# Side-chain preferences of a minibinder against Cas2

A glutamine on one strand of the target, the bacterial CRISPR-associated endoribonuclease Cas2, hydrogen-bonds with both backbone and side-chain atoms of a 63-residue minibinder. The rest of the site combines a hydrophobic sheet face with charged and polar residues. All structures here are models, and the effect of each substitution on binding is computed rather than measured.

Target sequence: MLLISYDISDTKLRTKFSKFLEKYGERIQYSVFEIKNSERVLKNIEAEIRNYFEKKFTQNDSILIFHLSENCKITRYGNAKNRETDVLIV

Starting binder: QVDFPNERLERISPNLLRHTKFFDDGTVKAILEVEIRDGLLIVITRYADGRVERVVLPAEPPQ

Co-folded model of the target and the binder:
């Protein structure tokens, strides 16, 4: 299971992203989707993020993917560098 | 502590993650907490204006 949380400032880009996610899962909060699917779905989502959405981000835009399996891993897209790794505890 | 521009990601416990977004002036914009507890997935977002979004779902087992 994946949770995807996003903060995209441009309204048109944000709406396009949410409509894209609706193909794979359900909105559970204003900017949070639940995706109940497989490795293939994850690969498709990440490819679209890298190849289209991330290229249009402003400085403050971000997407977080929470990998809710036996280890809760987080992948972040945007201006941060902590992709595909566990979140560091302060 | 991971130092991202205008946000902070923290693992509060093995089953609780917190994501804090900040305005450019450093004040808190939103706090998202994702927790797995007692077979439940608990997702809470608290906003600066006092609005709270909360959802509780069954946690899925790993594949």
């Amino acid at each position: 299971m994946l949770l995807i949380s996003y903060d995209i400032s441009d309204t048109k880009l944000r709406t396009k992203f949410s409509k894209f996610l609706e193909k794979y899962g359900e909105r559970i909060q204003y900017s949070v989707f639940e995706i109940k699917n497989s490795e293939r779905v994850l690969k498709n989502i990440e490819a679209e993020i890298r190849n289209y959405f991330e290229k249009k981000f402003t400085q403050n835009d971000s997407i977080l993917i929470f990998h809710l399996s036996e280890n809760c891993k987080i992948t972040r897209y945007g201006n941060a560098k902590n992709r595909e790794t566990d979140v560091l505890i302060v | 502590q991971v130092d991202f521009p205008n946000e902070r990601l923290e693992r509060i416990s093995p089953n609780l993650l917190r994501h804090t977004k900040f305005f450019d002036d450093g004040t808190v914009k939103a706090i998202l907490e994702v927790e797995i507890r007692d077979g439940l997935l608990i997702v809470i977002t608290r906003y600066a204006d006092g609005r709270v979004e909360r959802v509780v779902l069954p946690a899925e087992p790993p594949q």

Each candidate makes one substitution in the binder's parent sequence, meaning the best design up to that point.

## The binder's two ends

Q1E changes the first residue, which has no stable contact with Cas2. The candidate ranks about level with the parent sequence and is not kept. The glutamate finds no partner either.

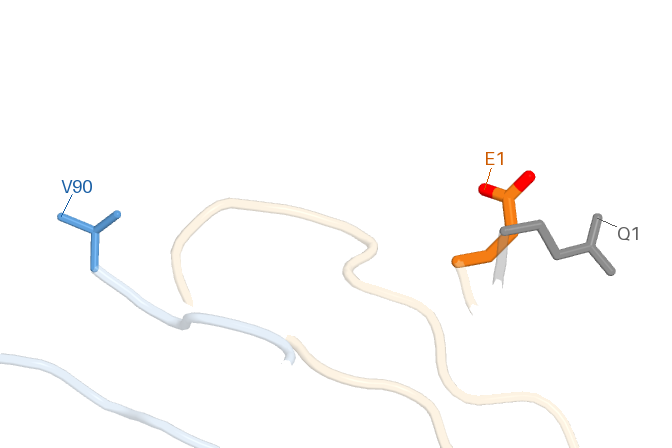
Q1E near target V90, with the old side chain in gray, the new one in orange and the target in blue. Throughout, dashed lines are the polar contacts of just the one model drawn; some don't hold up in repeat predictions, and the text doesn't count them.

E60P replaces a loop glutamate that rests against target M1. It is predicted to strengthen binding and enters the parent sequence. Proline keeps that contact and adds target L68, so a compact nonpolar ring probably suits these hydrophobic neighbors better than a carboxylate does.

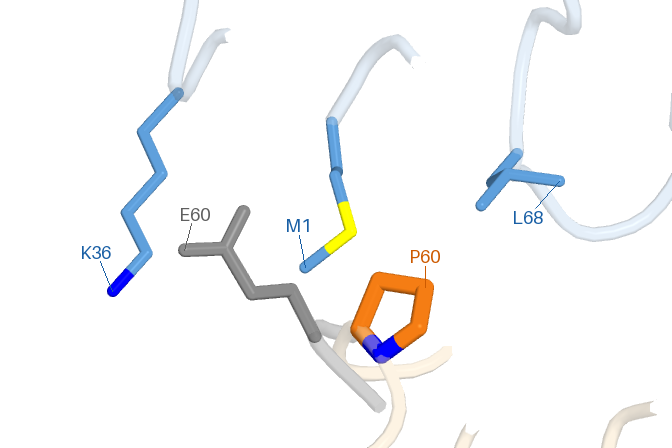
E60P with target M1, K36 and L68.

## Across the sheet face and around target R76

Binder T45 hydrogen-bonds to the target's glutamine, Q29, and T45Y puts a phenol ring in its place. This candidate ranks lower. Tyrosine touches target V32 but gives up the Q29 bond, and binder E53 loses its bond to the backbone of target Y30. The ring seems too large for this polar network.

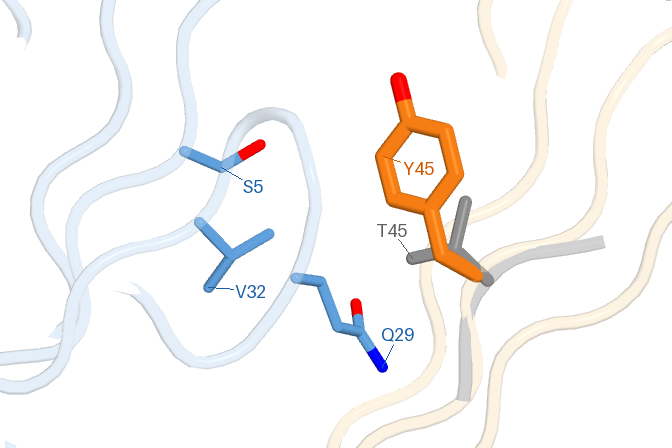
T45Y with target S5, Q29 and V32.

E7M removes the charge from a glutamate that lies against target R76 and forms a salt bridge with it. The substitution is expected to reduce affinity. Methionine contacts target L64 and R76, which apparently does not repay the lost charge pair. Binder F4, L17 and K21 also lose contacts.

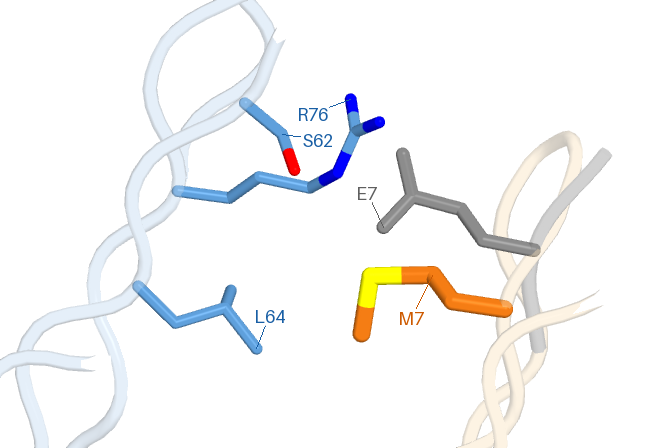
E7M with target S62, L64 and R76.

E7F exchanges the same R76 partner for an aromatic ring. The result is a poorer predicted binder. Phenylalanine meets target R76, A80, K81 and N82, but the binder shifts, and its K21 loses a salt bridge to target D7. The added packing likely cannot replace the glutamate's charge.

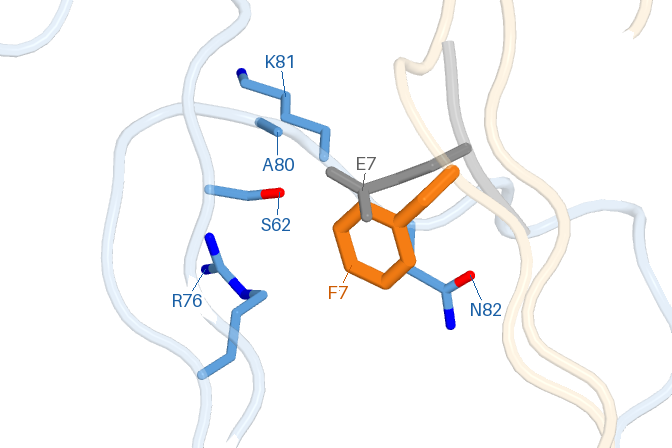
E7F with target S62, R76, A80, K81 and N82.

V34W enlarges a valine seated against target L3 and F66. It ranks far lower, and the binder can no longer be placed reliably on Cas2. There are no dependable new contacts to inspect, but tryptophan plausibly overfills the space between the sheets.

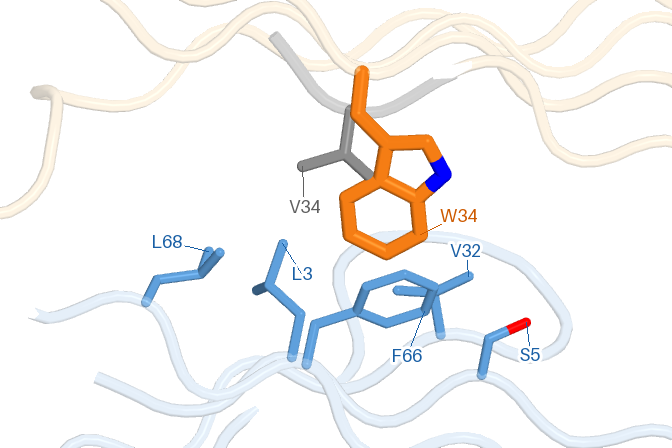
V34W with target L3, S5, V32, F66 and L68.

In the parent sequence, binder R11 leans on target V87. Changing it to tryptophan, R11W, gives a candidate that is inferior by the score. The ring touches target V90 instead, an exchange that does not clearly explain the decline.

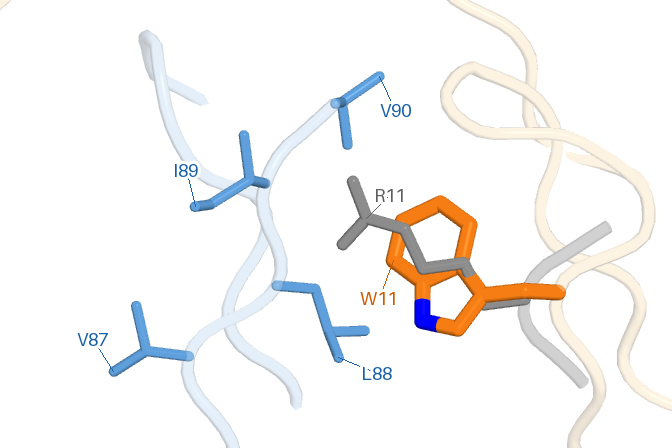
R11W with target V87, L88, I89 and V90.

E7R reverses the charge facing target R76. It is predicted to weaken binding. The arginine hydrogen-bonds to target S62 and the N60 backbone, but it also lies against the like-charged R76, and binder K21 loses its own bond to N60. All three replacements at position 7 sacrifice the R76 salt bridge, the likeliest shared cost.

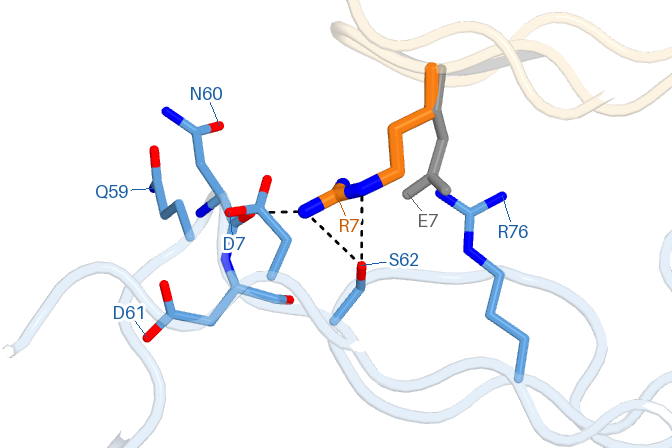
E7R with target D7, Q59, N60, D61, S62 and R76.

## The strand carrying target I28 and Q29

E53L alters a residue that touches target Q29 and Y30, bonding to Q29 through its own backbone and to the Y30 backbone through its side chain. The candidate ranks lower. Leucine preserves the packing and the Q29 bond but cannot make the Y30 bond, which suggests that the polar tip matters.

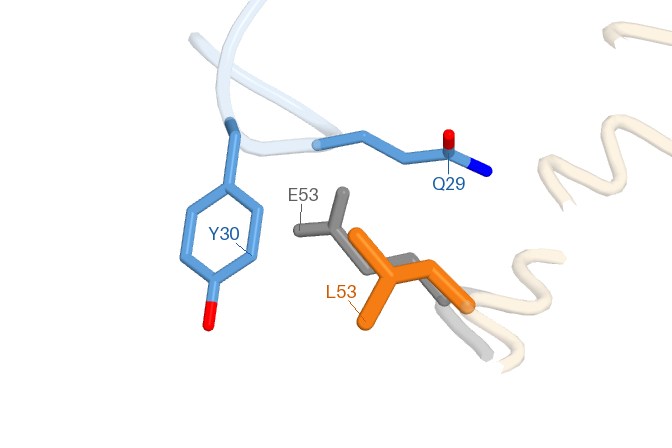
E53L with target Q29 and Y30.

V43M lengthens a residue whose backbone hydrogen-bonds to target Q29. This is a far poorer predicted binder, and modelling yields no trustworthy arrangement of the complex. A longer side chain may keep the strands from approaching closely.

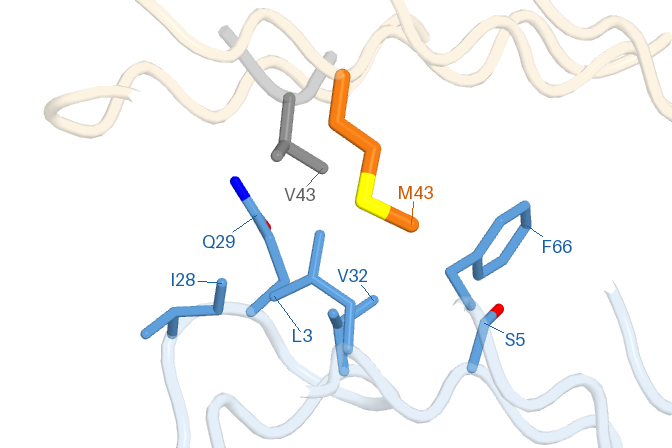
V43M with target L3, S5, I28, Q29, V32 and F66.

V43I adds just one carbon to the same Q29-bonded valine. It is expected to reduce affinity, although isoleucine retains the backbone bond and reaches target L3. The contacts do not explain the loss, but both results at position 43 are consistent with limited room.

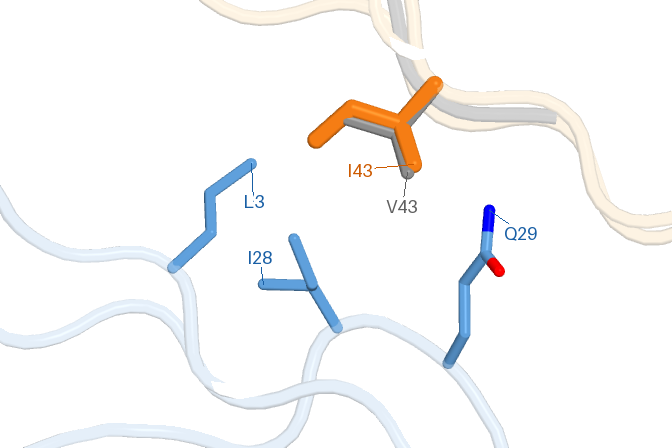
V43I with target L3, I28 and Q29.

V55T swaps a methyl for a hydroxyl on a valine lying against target I28. The candidate ranks higher and becomes the parent sequence, with E60P retained. Threonine still touches I28 and now hydrogen-bonds to its backbone and to Q29. Adding these bonds without extra bulk probably outweighs the contacts lost between binder F4 and target N82, and between binder P60 and target L68.

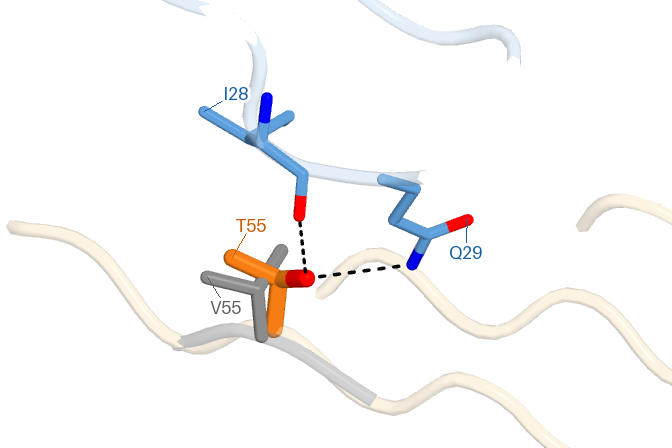
V55T with target I28 and Q29.

## The polar patch at target D7, N60 and S62

K21Y replaces a lysine that lies against target D7, forms a salt bridge with it and bonds to the backbone of target N60. The candidate is inferior by the score. Tyrosine stays beside D7 and hydrogen-bonds to target S5, while the binder moves on the surface. A rigid, neutral ring may fit here less well than a flexible, positive chain.

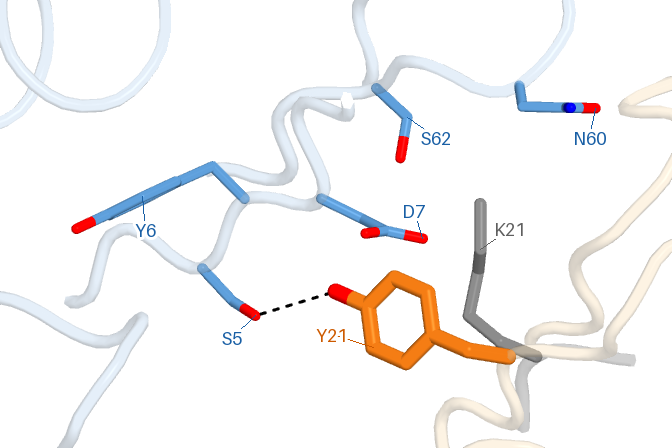
K21Y with target S5, Y6, D7, N60 and S62.

K21R puts arginine in place of that lysine, the partner of target D7 and N60. It is expected to enhance affinity and joins the parent sequence. Arginine touches D7 and hydrogen-bonds to target S62, although the lysine's salt bridge and N60 bond are absent. Binder E7 also bonds to S62, and binder P60 regains target L68. The gain may come from reaching S62 while keeping positive charge near D7.

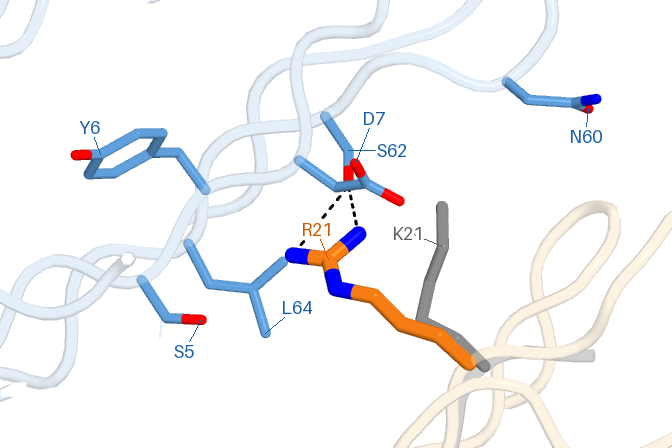
K21R with target S5, Y6, D7, N60, S62 and L64.

D24G removes a loop side chain that hydrogen-bonds to target N60. Predicted binding is essentially unchanged, and the parent sequence keeps its aspartate. Glycine makes no lasting contact, so this bond appears to contribute little.

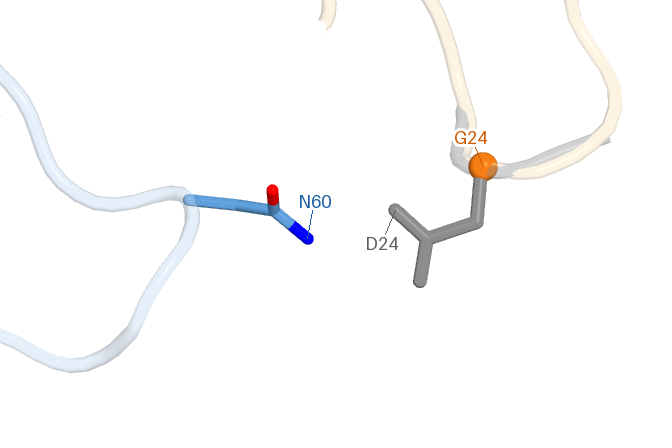
D24G with target N60.

K29N shortens and neutralizes a binder lysine that forms a salt bridge with target D7. The substitution is predicted to weaken binding. Asparagine has no persistent contact with Cas2, and binder P60 loses target L68. The missing charge pair is the probable cause.

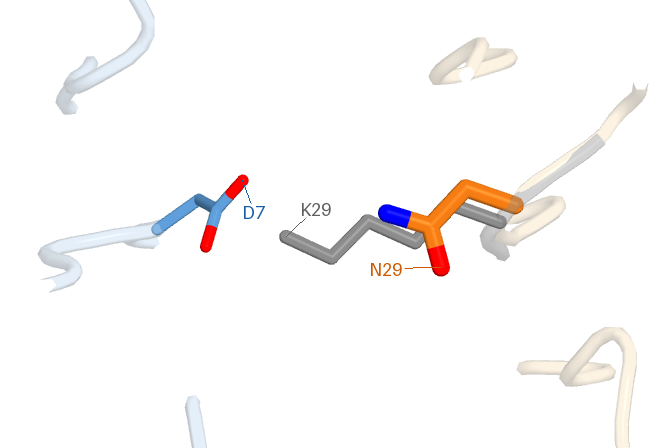
K29N with target D7.

## The whole interface

The best design carries K21R/V55T/E60P and ranks far higher than the starting binder, with a confidently predicted interface.

Final binder: QVDFPNERLERISPNLLRHTRFFDDGTVKAILEVEIRDGLLIVITRYADGRVERTVLPAPPPQ

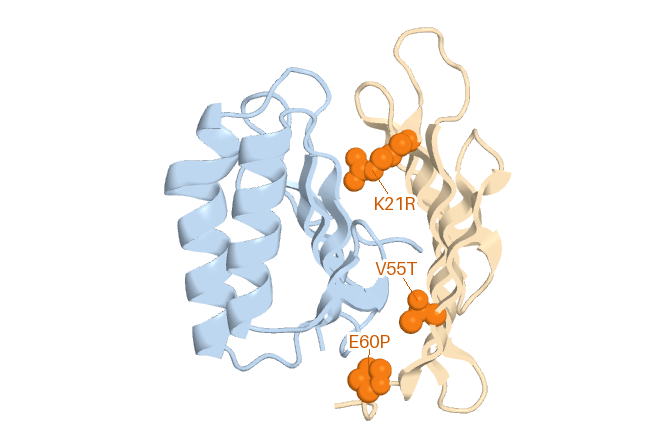
The final complex, with the target in pale blue, the binder in pale orange and the side chains that differ from the start as orange spheres.

In the model, binder L17, L32, V34 and L41 cover the hydrophobic face around target L3, F66, L68 and I74. The predictions favor small valines at binder positions 34 and 43, and proline at 60 beside target M1 and L68. Along target I28 to Y30, they favor backbone bonds from positions 43 and 53, supported by the hydrogen-bonding side chains of T45, E53 and T55.

They also favor complementary charges, with binder E7 opposite target R76 and binder R21 and K29 near target D7. They argue against extra bulk at 34 or 43, the aromatic rings tried at 7, 11, 21 and 45, and trading the polar interactions of E7 or E53 for hydrophobic contact.